The target was ribonuclease P/MRP protein subunit POP5 from Mytilus: MVRFKNRYLVCEVVTESRKPEFTQMDFLHCLKDAVSKYHGDYGTGSIMTSLFVKYFNQETGIIIVRVKRGCHLMIQSTLTFMTKVKDCEVMLHTIHIGGTLKSCQKFLIRYHQKQLAISLKQCKTKEEKTVVGKAVKRSDAIVKASNLKKLELNILSDVTWHEYEIQRY

The starting binder was a nanobody, numbered here sequentially along its chain: QVQLQESGGGLVQPGGSLRLSCAASGDISSIYLLGWYRQSPGKQRELVATIDSSGYIWHVYSVKGRFTISRENAKNAWYLQMNSLKPEDTGVYYCHAQHYDYDESWGQGTQVTVSS

Folding the sequences together gives this model.
Amino acid sequence: MVRFKNRYLVCEVVTESRKPEFTQMDFLHCLKDAVSKYHGDYGTGSIMTSLFVKYFNQETGIIIVRVKRGCHLMIQSTLTFMTKVKDCEVMLHTIHIGGTLKSCQKFLIRYHQKQLAISLKQCKTKEEKTVVGKAVKRSDAIVKASNLKKLELNILSDVTWHEYEIQRY
Amino acid sequence: QVQLQESGGGLVQPGGSLRLSCAASGDISSIYLLGWYRQSPGKQRELVATIDSSGYIWHVYSVKGRFTISRENAKNAWYLQMNSLKPEDTGVYYCHAQHYDYDESWGQGTQVTVSS
Repeated sequence: MVRFKNRYLVCEVVTESRKPEFTQMDFLHCLKDAVSKYHGDYGTGSIMTSLFVKYFNQETGIIIVRVKRGCHLMIQSTLTFMTKVKDCEVMLHTIHIGGTLKSCQKFLIRYHQKQLAISLKQCKTKEEKTVVGKAVKRSDAIVKASNLKKLELNILSDVTWHEYEIQRY
Repeated sequence: QVQLQESGGGLVQPGGSLRLSCAASGDISSIYLLGWYRQSPGKQRELVATIDSSGYIWHVYSVKGRFTISRENAKNAWYLQMNSLKPEDTGVYYCHAQHYDYDESWGQGTQVTVSS
């Protein structure tokens, strides 16, 4: 196994509302604040330059957080203690830890396929099965459309760059 | 590609103030985190303060309430206002820019000496 200097935490956000109403940067800042709260300023200093939100899909509630190897367990524990992001109550679960974004993408495709199978078994009507099936297929298409080429470009450039450009106008 | 230049260091008495400045030249579009580090004699370089593209600020515990990082986007500059200086703050201060791909840019350093 190749040793990578980064770890990527795939996190699922569960909210009371239909979907999270915070941005990728809102989440990053709340996470940094939570690290400071639970692990102190020295813990925060250890991750300040490596901690980054690489992906956030508000429709699926999937977040990918990058951090240097050796700090990822601290981030995982911090995520479990977080209960709020801005005004949104959340429950955060790390569902995968990978060494590369490709590993995370492969995991997410399998994860959504499993969720489809579970959701279809729980559906009582044909209409419910159709709605759930469309939602899961749309989520898979979003993950696949964020494939290696686009996902790598967006993560290297991130959503923050676009928000920065918009805010200047 | 990005070059950083510090200024504002010097000798000051305990309780005094200094303002460090960092000016960036070149293409700064990939920079997402701006900061200041310091290195005291015989110690490792430590992160002192950061400010990101959205204005989120962090300071190490030992300087909270005394130091303030700020940025001026129009000038491609950021600053460290250092108040209530202590002898423990003595060291070489480096401005730092973190790029998205783990690339980083460093200044040459400016000496800050706090002594009576």

The site spanned helical target residues, including His29, Lys32, Asp33 and Asp41, a loop carrying Met48, Thr49 and Ser50, and strand residues Asn6, Phe52 and Arg66. The binder's CDR2 faced the helices, CDR1 met the loop and Phe52, and CDR3 reached the strands. Every structure and outcome here came from a prediction model, with nothing measured at the bench. The starting binder served as the first baseline.

The first design put histidine in place of Tyr32, glutamate in place of Asp52 and aspartate in place of Tyr56, making the predicted interaction much weaker. No reliable pose emerged. Tyr32 had hydrogen-bonded to the backbone of target Thr49, Asp52 to target His29, and Tyr56 to target Asp33. A carboxylate at 56 may have repelled Asp33, though no swap was tested alone.

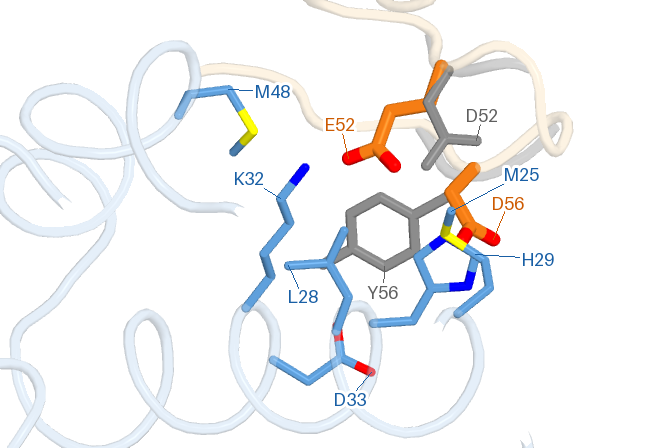
Aspartate in place of Tyr56 and glutamate in place of Asp52, overlaid on the earlier pose near target His29, Lys32 and Asp33, with old side chains gray, new ones orange and target residues blue. Here and below, any dashes link polar atoms that lie close in one sampled model; the text follows the consensus of the predictions, so the two can differ.

With phenylalanine in place of Tyr32 and isoleucine in place of Tyr102, the binder lost predicted affinity. In a shifted pose, Phe32 still lay against target Phe52 but, lacking a hydroxyl, made no bond to the Thr49 backbone. Tyr102 in CDR3 had engaged target Asn6, Ser50 and Arg66, whereas isoleucine only grazed Arg66. The missing hydroxyl at 32 was a plausible cause, but unproven.

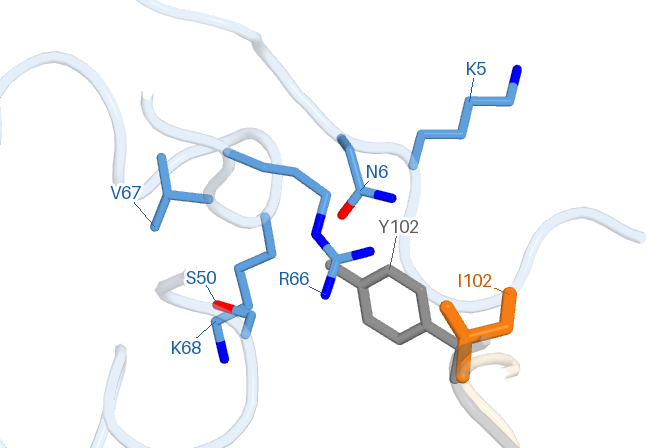
Isoleucine in place of Tyr102, near target Asn6, Ser50 and Arg66.

Proline in place of Ser54, aspartate in place of Tyr56 and arginine in place of Tyr100 gave modelled binding far inferior to the baseline's. The complex could not be placed with confidence. Ser54 had hydrogen-bonded to target His29, and Tyr100 had rested on target Phe52 and Leu156. Proline may have strained CDR2, which had also lost the Tyr56 ring again.

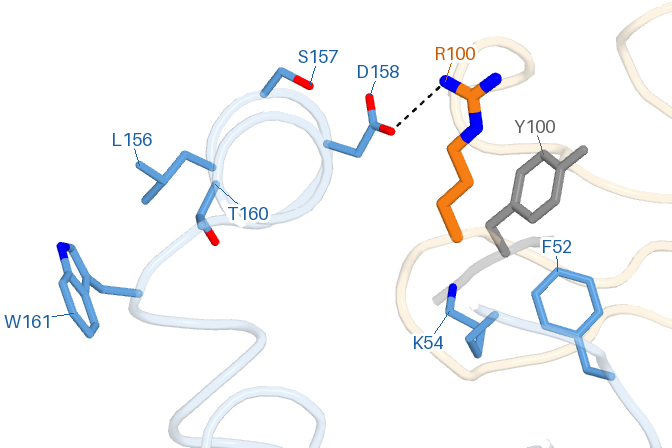
Arginine in place of Tyr100, near target Phe52, Lys54 and Leu156.

Introducing asparagine in place of Tyr56 and valine in place of Tyr100 brought much looser predicted binding, without a dependable pose. Asparagine can hydrogen-bond, but it probably could not cover target His29, Lys32 and Asp33 as the ring had.

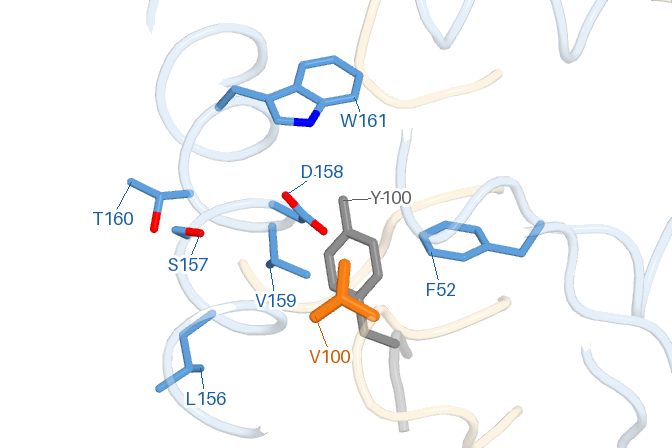
Valine in place of Tyr100, near target Phe52 and Leu156.

With tyrosine in place of Ser29, tyrosine in place of Asp52 and tryptophan in place of Tyr100, the computed interaction lost much of its strength. The pose became uncertain. Ser29 in CDR1 had made no lasting contact, while Asp52 had bonded to target His29, so the lost carboxylate was one suspect and the added bulk another.

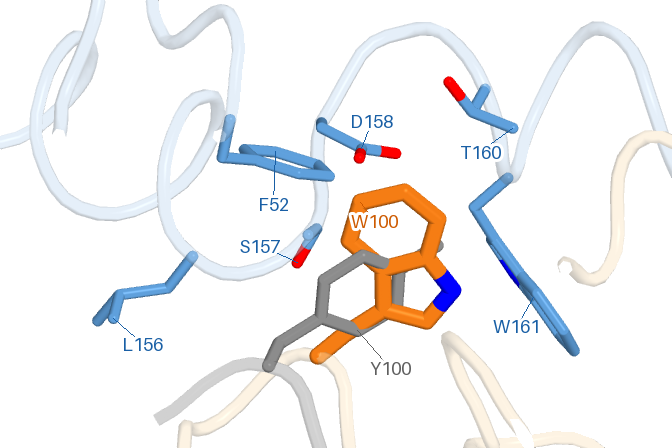
Tryptophan in place of Tyr100, overlaid on the earlier pose near target Phe52, Leu156 and Trp161.

Given leucine in place of both Tyr32 and Tyr56, and methionine in place of Tyr100, the binder was predicted to hold the target more loosely. The pose shifted, with Leu32 on target Met25 and Phe52, Leu56 on Lys32, Thr44 and Met48, and Met100 on Met25. Both tyrosine hydrogen bonds disappeared, as did the one from binder Asp52 to target His29. Hydrophobic packing apparently could not replace these polar anchors.

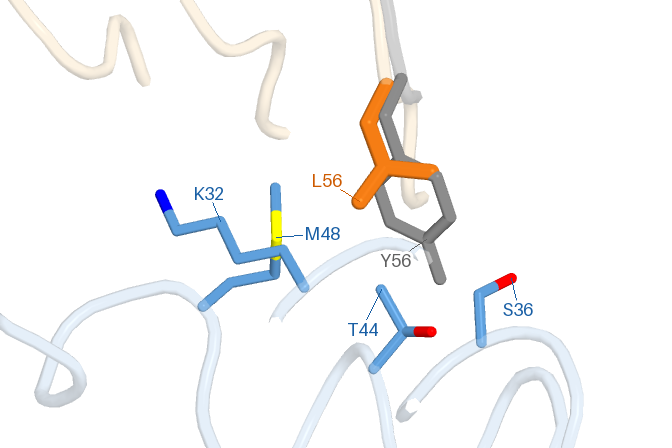
Leucine in place of Tyr56, with the old binder overlaid on the new pose, near target Lys32, Thr44 and Met48.

Relative to the baseline, aspartate in place of Ser29 and tyrosine in place of Trp58 made the modelled interaction far weaker. No convincing pose was found. Trp58 in CDR2 had spread across target Asp41, Thr44, Gly45 and Met48. Glycine leaves a flat patch that suits a broad indole, and tyrosine may have been too small for it, although the new charge at 29 could also have contributed.

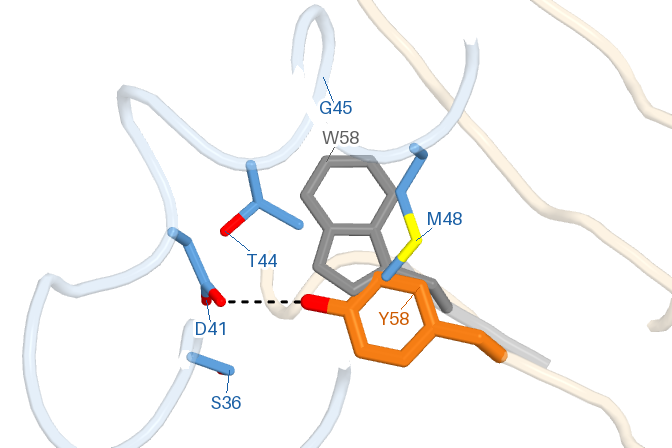
Tyrosine in place of Trp58, near target Asp41, Thr44, Gly45 and Met48.

The design with lysine in place of both Tyr56 and Tyr100 lost a great deal of predicted affinity and had no trustworthy pose. Lys56 might have paired with target Asp33, but it gave up the ring and brought a positive charge near target Lys32. The effect of Lys100 could not be separated out.

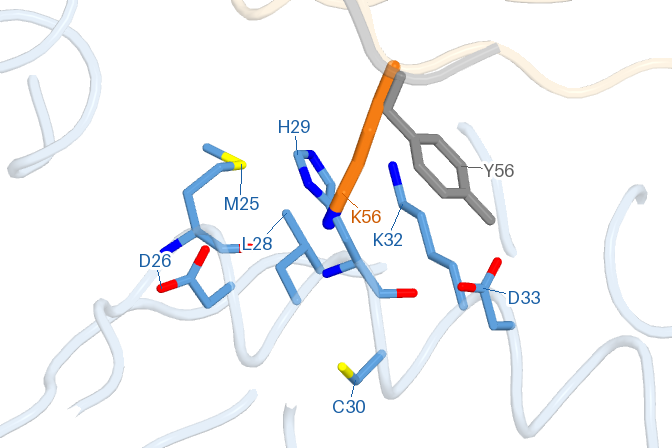
Lysine in place of Tyr56, overlaid on the earlier pose near target His29, Lys32 and Asp33.

Asparagine in place of Ser29 and valine in place of Tyr56 left computed binding far inferior to the baseline's, again with an unresolved pose. Valine is short and cannot hydrogen-bond to target Asp33 through its side chain, which made it the likelier cause.

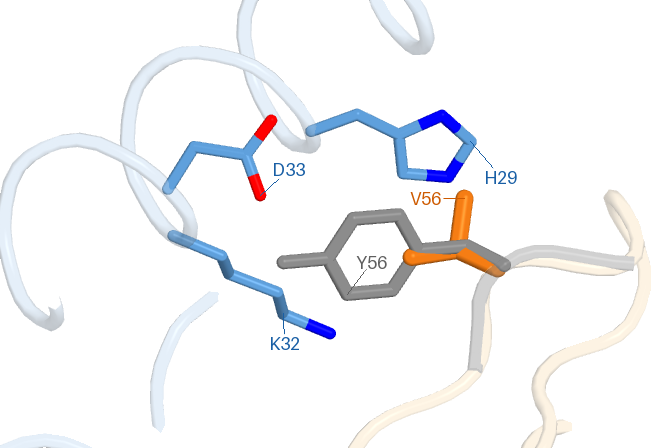
Valine in place of Tyr56, overlaid on the earlier pose near target His29, Lys32 and Asp33.

Introducing glycine in place of Ser54 and valine in place of Tyr102 brought tighter predicted binding, and this became the baseline. The contacts did not readily explain it. Gly54 lost the hydrogen bond to target His29, and Val102 lost the one to target Asn6 while still leaning on Arg66. As the pose shifted, framework Leu47 reached target Thr49 and binder Leu33 left target Met48. Smaller side chains may have let the binder settle differently; evidently neither hydrogen bond was essential.

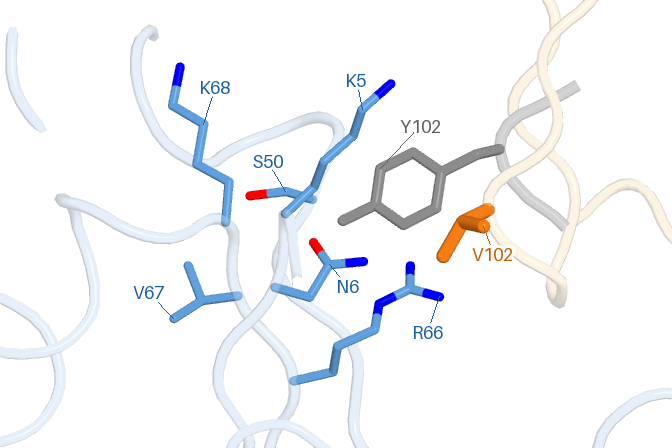
Valine in place of Tyr102, near target Asn6, Ser50 and Arg66.

With phenylalanine in place of Leu33, proline in place of Gly54 and serine in place of Asp101, the modelled interaction fell far below the new baseline. The pose was unreliable. Leu33 had touched target Thr49, Gly54 had brushed target Met25 and His29, and Asp101 had no steady partner. Crowding at 33 or a stiffened CDR2 could have been responsible.

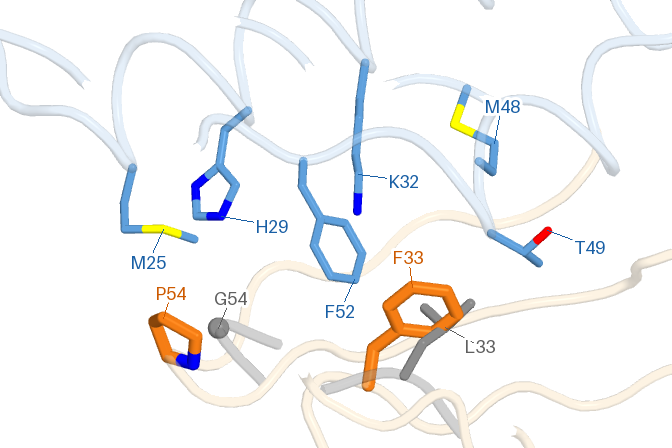
Phenylalanine in place of Leu33 and proline in place of Gly54, near target Met25, His29, Met48 and Thr49.

Given threonine in place of Ser29 and asparagine in place of Leu33, the binder was predicted to grip more tightly, and both swaps were kept. Thr29 still had no regular partner, and Asn33 lay against target Thr49 as leucine had. The gain seemed indirect: in a shifted pose, framework Tyr37 hydrogen-bonded to target Thr49 and binder Tyr56 reached target Met48, although binder Lys64 lost a salt bridge to target Asp41.

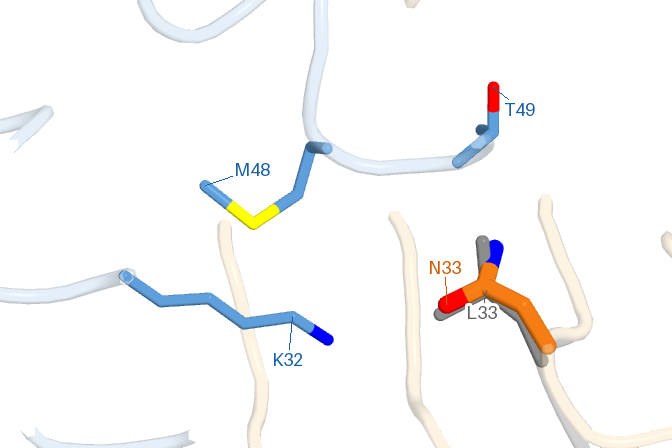
Asparagine in place of Leu33, near target Met48 and Thr49.

Leucine in place of Tyr32, alanine in place of Asp52 and glycine in place of Ser53 made the predicted interaction much weaker, leaving no credible pose. In this baseline, Tyr32 had hydrogen-bonded to target Arg66 and the Ser50 backbone, Asp52 had bonded to target His29 and formed a salt bridge with Lys32, and Ser53 had touched target Trp161. The new side chains could supply none of those polar bonds, which probably mattered.

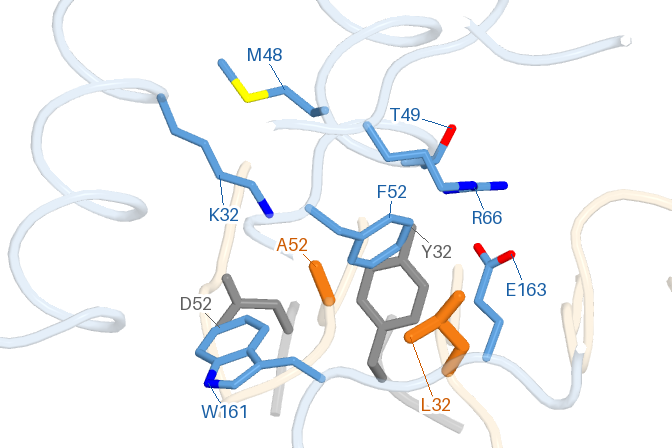
Leucine in place of Tyr32 and alanine in place of Asp52, near target Lys32, Thr49, Phe52 and Arg66.

The design with alanine in place of Gln98, lysine in place of Tyr100 and alanine in place of Asp103 gained predicted affinity and became the baseline. Ala98 only skimmed target Thr49, like the glutamine. Lys100 lay on target Phe52 and kept the backbone bond to Arg66, losing the one to Lys54. Ala103 met target Met1 and Arg3, where aspartate had made no steady contact. With the pose shifted, binder Asp101 bonded through its backbone to target Arg3, and Val102 paired backbone to backbone with target Phe4. CDR3 seemed to have found the edge of the N-terminal strand, though no single swap could be credited.

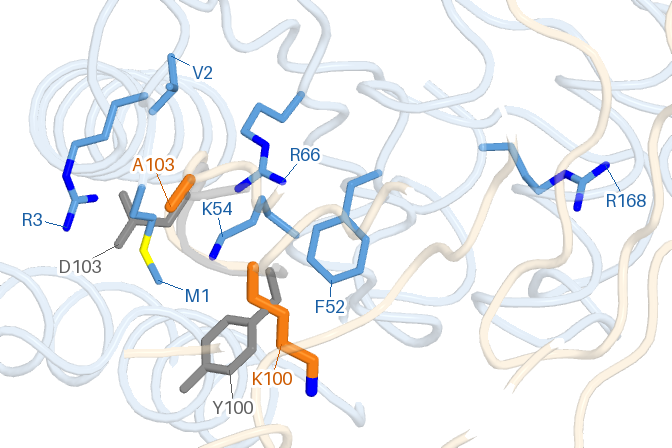
Lysine in place of Tyr100 and alanine in place of Asp103, near target Met1, Arg3, Phe52 and Arg66.

Arginine in place of Asp52 and methionine in place of Tyr56 gave modelled binding far inferior to that baseline's. The binder moved to a different surface, with Arg52 bonding to the backbone of target Met82 and Val90, and Met56 lying near target Val14 and Met91. Reversing the charge opposite target Lys32 while removing the ring probably spoiled the original fit.

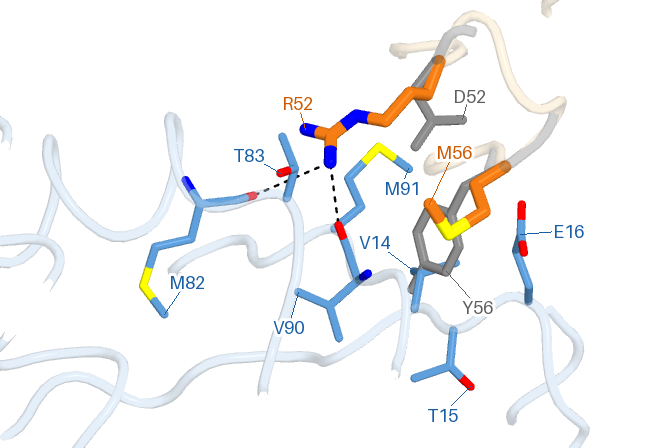
Arginine in place of Asp52 and methionine in place of Tyr56, with the old binder overlaid on the new pose, near target Val14, Met82, Val90 and Met91.

Introducing methionine in place of Tyr32 and aspartate in place of Trp58 brought far looser predicted binding and no settled pose. Methionine could not reproduce the tyrosine's bonds to target Thr49, Ser50 and Arg66, and aspartate seemed poorly suited to covering target Gly45 and Met48.

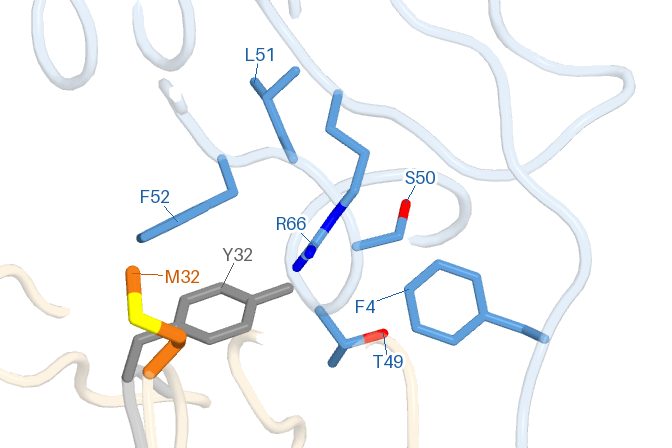
Methionine in place of Tyr32, overlaid on the earlier pose near target Thr49, Ser50, Phe52 and Arg66.

The best design therefore carried Thr29, Asn33, Gly54, Ala98, Lys100, Val102 and Ala103. It was predicted to bind far better than the start, with a confidently modelled interface: QVQLQESGGGLVQPGGSLRLSCAASGDITSIYNLGWYRQSPGKQRELVATIDSGGYIWHVYSVKGRFTISRENAKNAWYLQMNSLKPEDTGVYYCHAAHKDVAESWGQGTQVTVSS

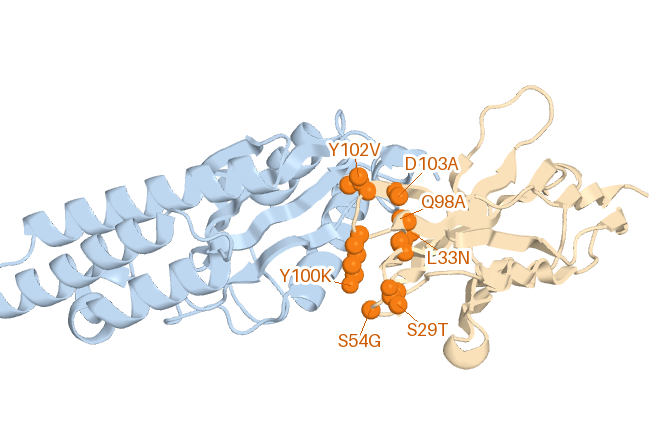
The final complex, with the target pale blue, the binder pale orange and side chains that differ from the start as orange spheres.

For this target, the predictions favored tyrosine at binder position 32, packing on target Phe52 and bonding to the loop backbone and Arg66. In CDR2 they favored aspartate at 52 facing target His29 and Lys32, tyrosine at 56 covering that helix and bonding to Asp33, and tryptophan at 58 over target Thr44, Gly45 and Met48. Every design that replaced one of these fared worse, though always alongside other swaps, so they are best left alone. Proline at 54 also appeared only in poorer designs.

The room for improvement lay around those anchors. The predictions favored glycine at 54 and asparagine at 33, with framework Tyr37 and Leu47 meeting target Thr49. In CDR3 they favored lysine at 100 and small side chains at 98, 102 and 103, a combination in which binder Asp101 formed a salt bridge with target Arg3 and the backbones of Val102 and Glu104 paired with target Phe4 and Val2.